# Designing a nanobody against Seleniivibrio ZapA

The target is the cell division protein ZapA from Seleniivibrio.

Target sequence: MPVYEHKVNINGLQYPLVTDRDKEFVDRVTEMLQNRMNEIKSKINVLDTQKLAVMAALTISAQYLDLKEAAEAADAILDDLLRKSDK

Starting nanobody (both chains numbered sequentially): QVQLQESGGGLVQAGGSLRLSCAVSGSLSSLYLVGWYRQAPGKQREFVASINKDGSTDYRDSVKGRFTISRDNAKNTVYLQMNSLKPEDTAVYYCNALSGPIVLRISGDYYWGQGTQVTVSS

This is the structural model for those sequences.
């Protein structure tokens, strides 16, 4: 896929994004980030957009590590099952 | 900070072959996507081929079967093998790179090389 520019609004500011992914993917990523930022704002009095973005990034990073660990555990179980079936 | 340097362009007869190289300063293995674009005089820059971090490739329809993109992480180089060249392939060929799946455009474009001229004579 060729690289395209997409202009998106995140927390009231416009960002020119460049990606080879389609608009649907960019919209989903943008929405996910905005929703996390909105959730943090509803729980904690954070007025600084930079701090809000860092907190959202930390949460998403933790969720990524949890998902990665879960995927690795599932792969190990599958590999074990396949090794047993080869007997 | 990534710099890209293209090489391997030149003059070739129709039906001939050329291999372009895109040398990456830094770690090629850390780049999400490397691609080739081309621009003929008076035309807009157009996509030619790309290769991502996992080795998946994509091509413009008019070059499928004739061009092959590849990468050598040990040499920090991306190649474009161009076979069965046509006069319509005449252009300046540019290498570009994305460091991640989505990046901010800060200075207009992300990482671009300076280009290498390919001229295919009839």
């Amino acid at each position: 896929m060729p690289v395209y520019e997409h202009k998106v609004n995140i927390n009231g500011l416009q960002y020119p994004l460049v990606t080879d992914r389609d608009k649907e993917f960019v919209d989903r990523v943008t929405e996910m980030l905005q929703n996390r930022m909105n959730e943090i704002k509803s729980k904690i009095n954070v007025l600084d957009t930079q701090k809000l973005a860092v907190m959202a990034a930390l949460t998403i990073s933790a969720q990524y590590l949890d998902l990665k660990e879960a995927a690795e555990a599932a792969d190990a179980i599958l590999d074990d099952l396949l090794r047993k079936s080869d007997k | 900070q990534v710099q890209l340097q293209e090489s391997g362009g030149g003059l070739v007869q129709a039906g001939g072959s050329l291999r372009l190289s895109c040398a990456v300063s830094g770690s090629l293995s850390s780049l999400y996507l490397v691609g080739w674009y081309r621009q003929a005089p008076g035309k807009q820059r157009e996509f030619v081929a790309s290769i991502n971090k996992d080795g998946s490739t994509d091509y413009r329809d008019s070059v499928k079967g004739r061009f092959t993109i590849s990468r050598d992480n040990a040499k920090n180089t991306v190649y474009l093998q161009m076979n069965s060249l046509k006069p319509e392939d005449t252009a300046v060929y540019y290498c570009n790179a994305l460091s991640g799946p989505i990046v901010l455009r800060i200075s207009g474009d992300y990482y671009w090389g300076q280009g290498t001229q390919v001229t295919v004579s009839s």

All structures and changes in binding described here are computed predictions, not measurements.

## CDR3 and the target's strand

The first variant, P101A+L104I+Y110F, alters CDR3, where P101 makes a backbone hydrogen bond to target T19, L104 rests against target Y15 and P16, and Y110 covers target V3 and V18. The result is a large predicted loss. No reliable binding pose emerges, so contacts cannot show which mutation is responsible.

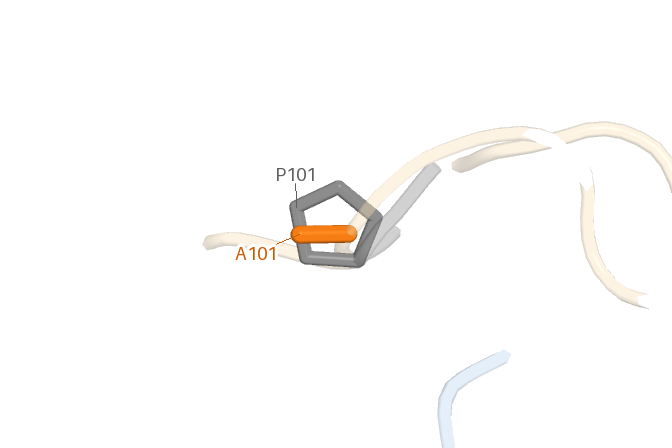
P101A overlaid on the earlier pose, with no target residue close enough to draw; close-ups show old side chains gray, new ones orange and target residues blue. Each close-up shows one of several predicted models, with close polar atoms joined by dashes; some don't hold up in repeat predictions, and the text doesn't count them.

V103L+R105V changes residues whose backbones pair with target V18 and P16, respectively. R105 also forms a salt bridge with target E5. This variant ranks worse than the starting design, and its pose is also uncertain. Valine cannot keep the salt bridge, and leucine may suit strand pairing less well than the β-branched V103.

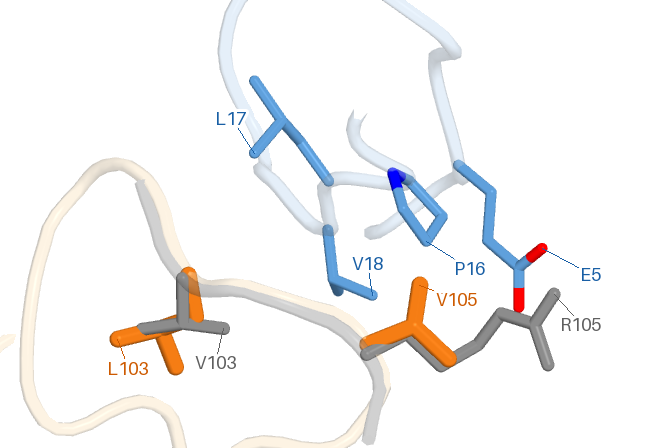
R105V and V103L with target E5, P16, L17 and V18.

## Around the target's N-terminus and D20

In L33Y+N52R+R105K, the old L33 in CDR1 touches target D20, N52 in CDR2 has no steady partner, and R105 bridges to target E5. The variant ranks better and becomes the best design so far. Y33 keeps the D20 contact, reaches target V3 and hydrogen-bonds to the backbone of target M1. R52 adds a salt bridge to D20, despite lying near the positive target R21, while K105 preserves arginine's contacts. The added interactions plausibly explain the gain.

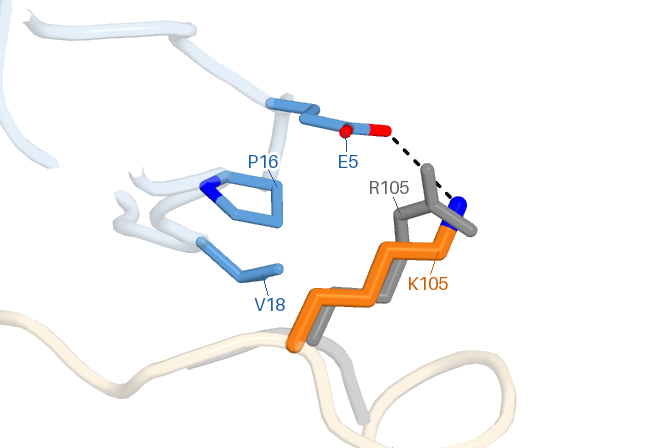
R105K with target E5, P16 and V18.

Y33R+D58Y replaces two residues that hydrogen-bond to the backbone of target M1. The ranking is essentially unchanged, and neither mutation is kept. R33 retains tyrosine's contacts and adds a salt bridge to target D20. Y58 lies against M1 and binder S50 takes up a hydrogen bond to it, but framework Y37 loses contact with target P2. These changes may cancel.

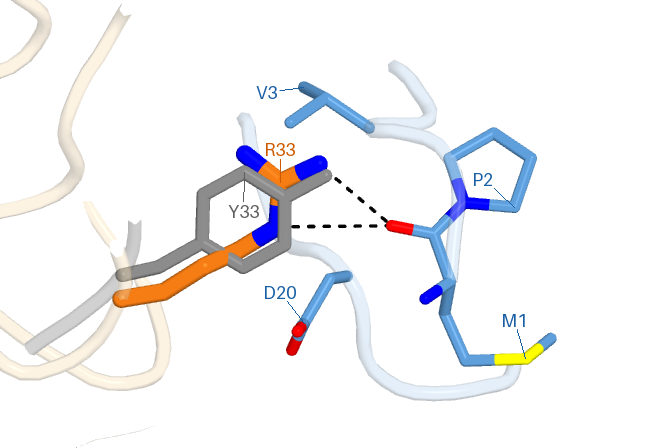
Y33R with target M1, P2, V3 and D20.

D58Y+D109E again replaces the aspartate bonded to target M1, along with a CDR3 residue that has no steady target contact. A predicted gain follows, and both mutations are carried forward. Y58 again meets M1 while S50 supplies the hydrogen bond, and E109 finds no partner. An aromatic ring against methionine is the likelier benefit, though it is not tested alone.

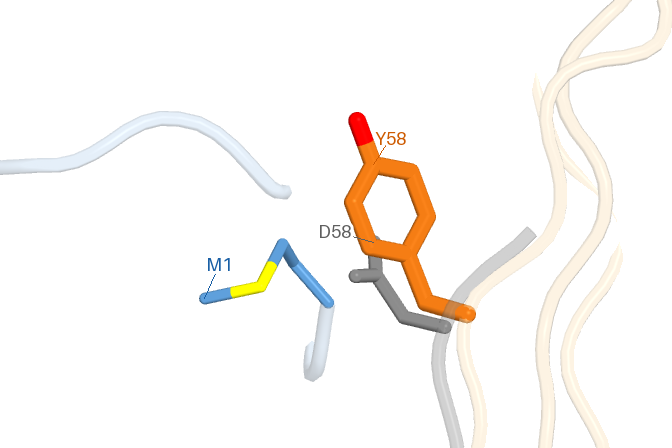
D58Y with target M1.

## CDR3 and the hydrophobic surface

I106D+Y110F changes an isoleucine with no lasting target contact and the tyrosine over target V3 and V18. It ranks better, becoming the best design so far. F110 covers the same valines, and D106 has no steady partner, so the contacts do not explain the gain. Y110F is evidently tolerated here, which shifts suspicion in the first variant toward P101A or L104I.

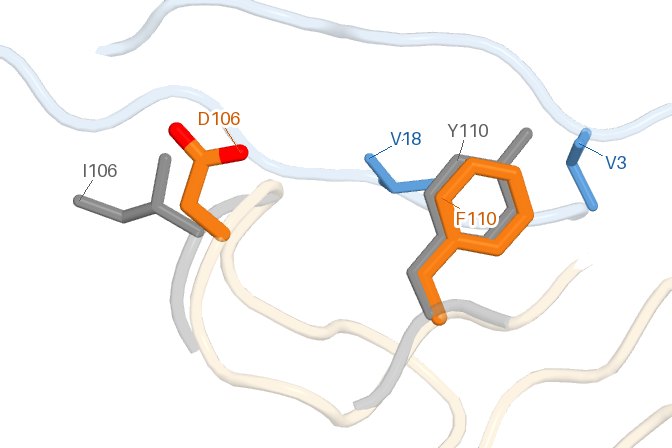
Y110F and I106D with target V3 and V18.

Y58F+I102F alters the ring against target M1 and the isoleucine nestled among target L17 and the helix residues F25 and V29. The outcome is a predicted loss. F58 still contacts M1, and F102 additionally reaches target T19 and V26. Wider contact need not mean a better fit: F102 may crowd the site, or the hydroxyl of Y58 may matter.

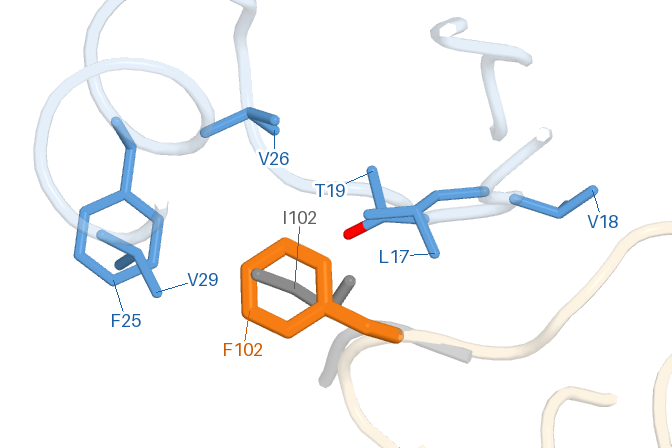
I102F with target L17, V18, T19, F25, V26 and V29.

Y33K+I102V shortens that same isoleucine and replaces the tyrosine touching target M1, V3 and D20. This pair ranks far worse. K33 keeps the M1 hydrogen bond and forms a salt bridge with D20 but leaves V3, while V102 trades target V29 for T19. Lost hydrophobic contact may outweigh the new charge pair.

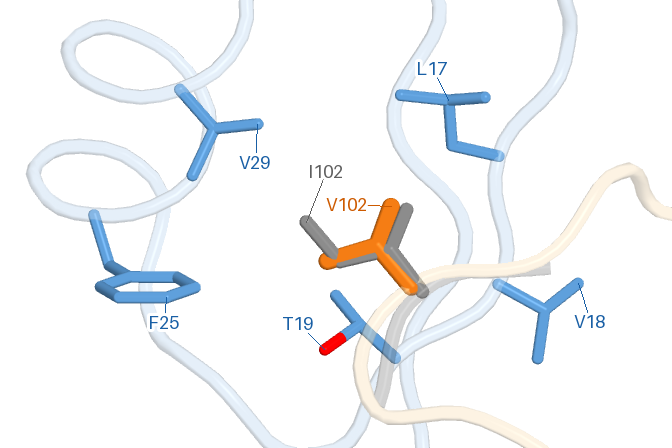
I102V with target L17, V18, T19, F25 and V29.

L98Q+P101R+I102V changes the leucine against target V3, V18 and T19, the proline bonded to T19, and again I102. The variant ranks worse. Q98 only grazes its neighbors, R101 keeps the backbone bond but brings positive charge near target R21, and V102 loses target V29. Looser packing and repulsion could both contribute.

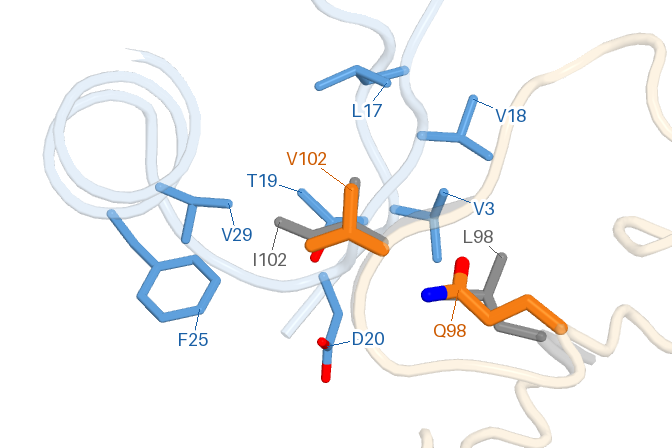
I102V and L98Q with target V3, L17, V18, T19, D20, F25 and V29.

## The flanks at D20 and Y15

In Y32L+L104Y, the outgoing Y32 hydrogen-bonds to target D20, and L104 lies across target Y15, P16 and, in the best design so far, L17. Together the mutations give a predicted loss. L32 has no steady contact, and Y104 no longer reaches L17. Leucine at 104 may simply fit this strand better.

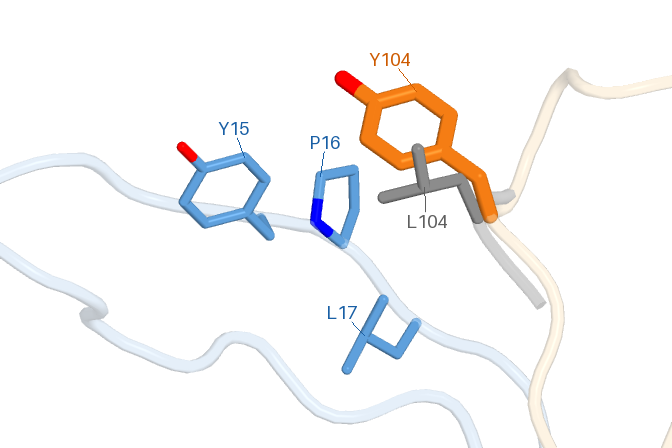
L104Y with target Y15, P16 and L17.

Y32R+Y58F+L104R revisits both positions and the tyrosine against target M1. Here the predicted loss is large. R32 forms a salt bridge with target D20 but sits near target R21, F58 stays on M1, and R104 retains only target P16. Giving up the hydrophobic contacts at 104 is a likely cost, perhaps compounded by repulsion at 32.

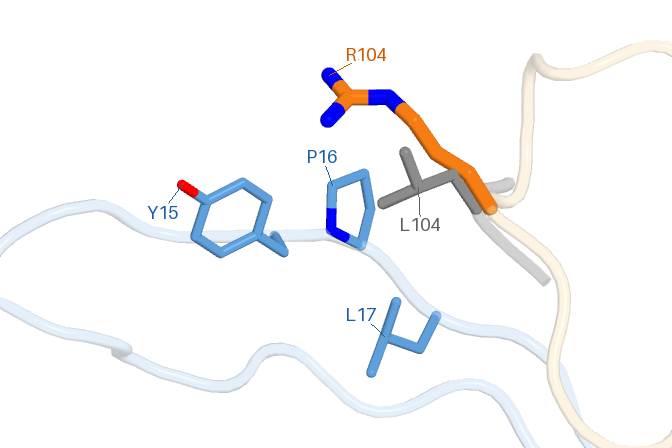
L104R with target Y15, P16 and L17.

## CDR2 and the base of CDR3

R52D+L98W replaces the arginine paired with target D20 and the leucine on target V3, V18 and T19. It ranks far worse. D52 has no steady contact, W98 exchanges V18 for D20, and binder Y33 loses V3 as Y37 gains it. The missing salt bridge and an oversized ring are both plausible causes.

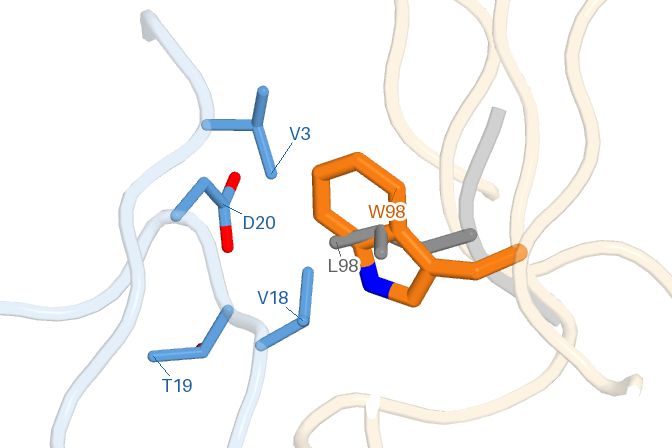
L98W with target V3, V18, T19 and D20.

R52Q+N96D changes the same arginine and an asparagine that only brushes target V3. The variant ranks worse. Q52 hydrogen-bonds to target D20, and D96 remains marginal. A neutral hydrogen bond may be a poor substitute for the salt bridge, although the new charge at 96 could also count.

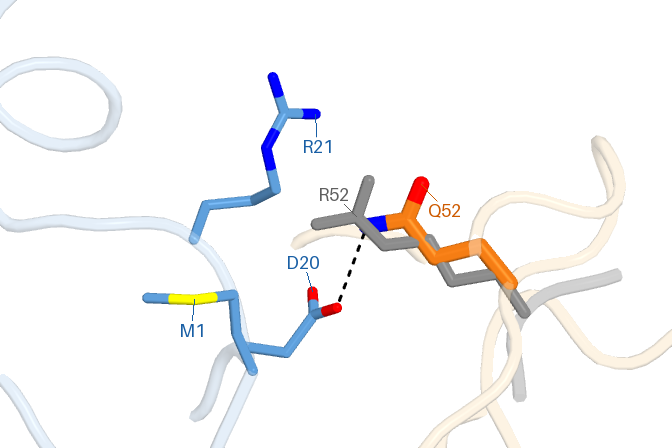
R52Q with target M1, D20 and R21.

R52P+L98F+V103L alters the partner of target D20 and two residues against target V18. A large predicted loss results, with no dependable pose to inspect. Proline cannot form the salt bridge and may distort CDR2, while the larger side chains may disturb CDR3's pairing with the target strand.

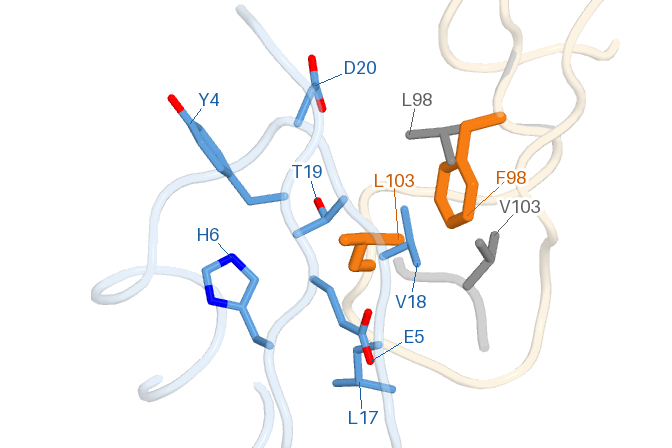
V103L and L98F overlaid on the earlier pose, with target Y4, E5, H6, L17, V18, T19 and D20.

S50G+Y58D replaces the serine bonded to target M1 and the ring beside that methionine. This ranks worse. D58 touches M1 and regains its original hydrogen bond, but G50 makes no steady contact, and binder Y33 also loses its bond to M1. The serine and tyrosines probably hold the N-terminus better together.

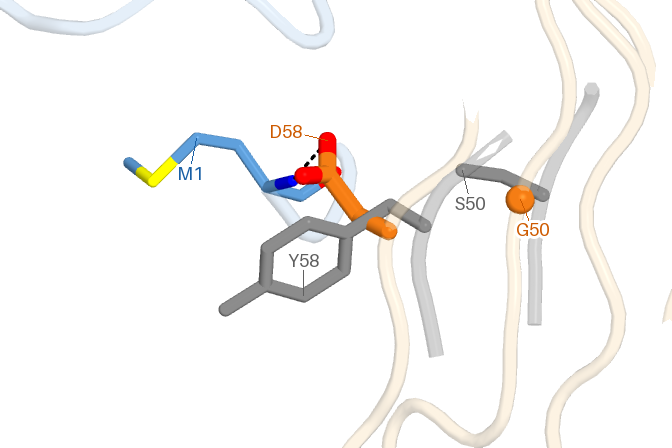
Y58D and S50G with target M1.

## CDR1 and the helix contact

Y32E+I102V changes the tyrosine bonded to target D20 and the isoleucine reaching the target's helix. The ranking holds about level, and the best design so far stays. E32 leaves D20 and merely skims target R21, which binder R52 now contacts, while V102 again trades target V29 for T19. Unless the mutations offset each other, both are tolerated. That points toward Y33K, L98Q or P101R in the earlier I102V variants, and toward position 104 in the earlier Y32 variants.

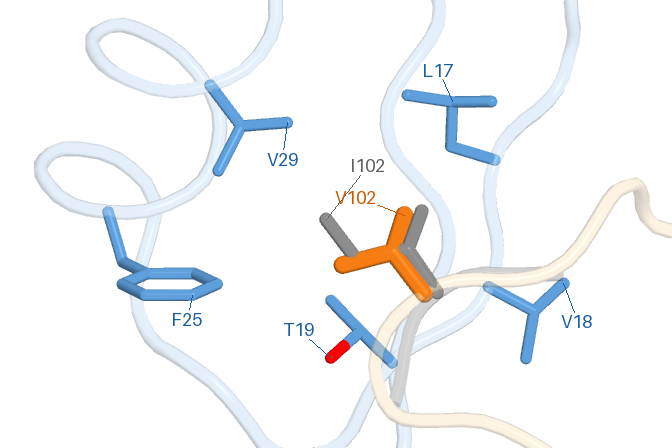
I102V with target L17, V18, T19, F25 and V29.

## What ZapA wants from a binder

The best design overall carries L33Y+N52R+D58Y+R105K+I106D+D109E+Y110F. It ranks far better than the start, with moderate confidence in its predicted interface.

Final nanobody: QVQLQESGGGLVQAGGSLRLSCAVSGSLSSLYYVGWYRQAPGKQREFVASIRKDGSTYYRDSVKGRFTISRDNAKNTVYLQMNSLKPEDTAVYYCNALSGPIVLKDSGEFYWGQGTQVTVSS

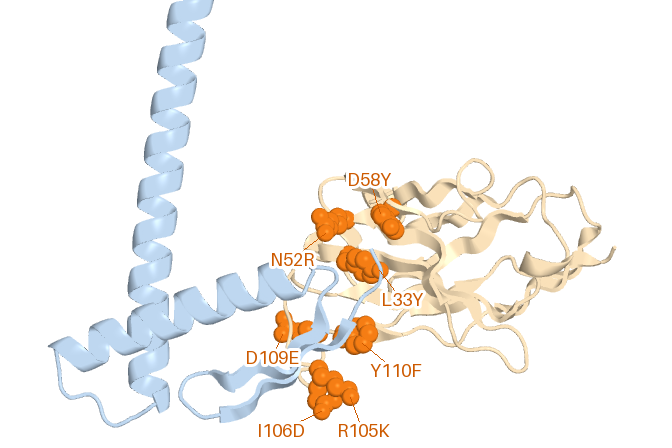
The final complex, with the target pale blue, the binder pale orange and side chains that differ from the start as orange spheres.

The predictions favor a CDR3 whose backbone pairs with target P16, V18 and T19, with P101 and V103 retained. They favor moderately sized aliphatic side chains along it: L98 on target V3 and V18, isoleucine or perhaps valine at 102 against target L17 and F25, and L104 across target Y15 to L17. An aromatic ring at 110 covers target V3 and V18.

At the target's N-terminus, the preferred binder residues are Y33, S50 and Y58, supported by framework Y37 and F47. Positive side chains suit binder position 52, facing target D20, and 105, facing target E5, whereas position 32 appears more forgiving.

The predictions argue against large rings at 98, 102 and 104, leucine at 103, polar replacements for L98 or L104, lysine at 33, and further positive charge near target R21. Because every variant combines mutations, these preferences at single positions remain inferences.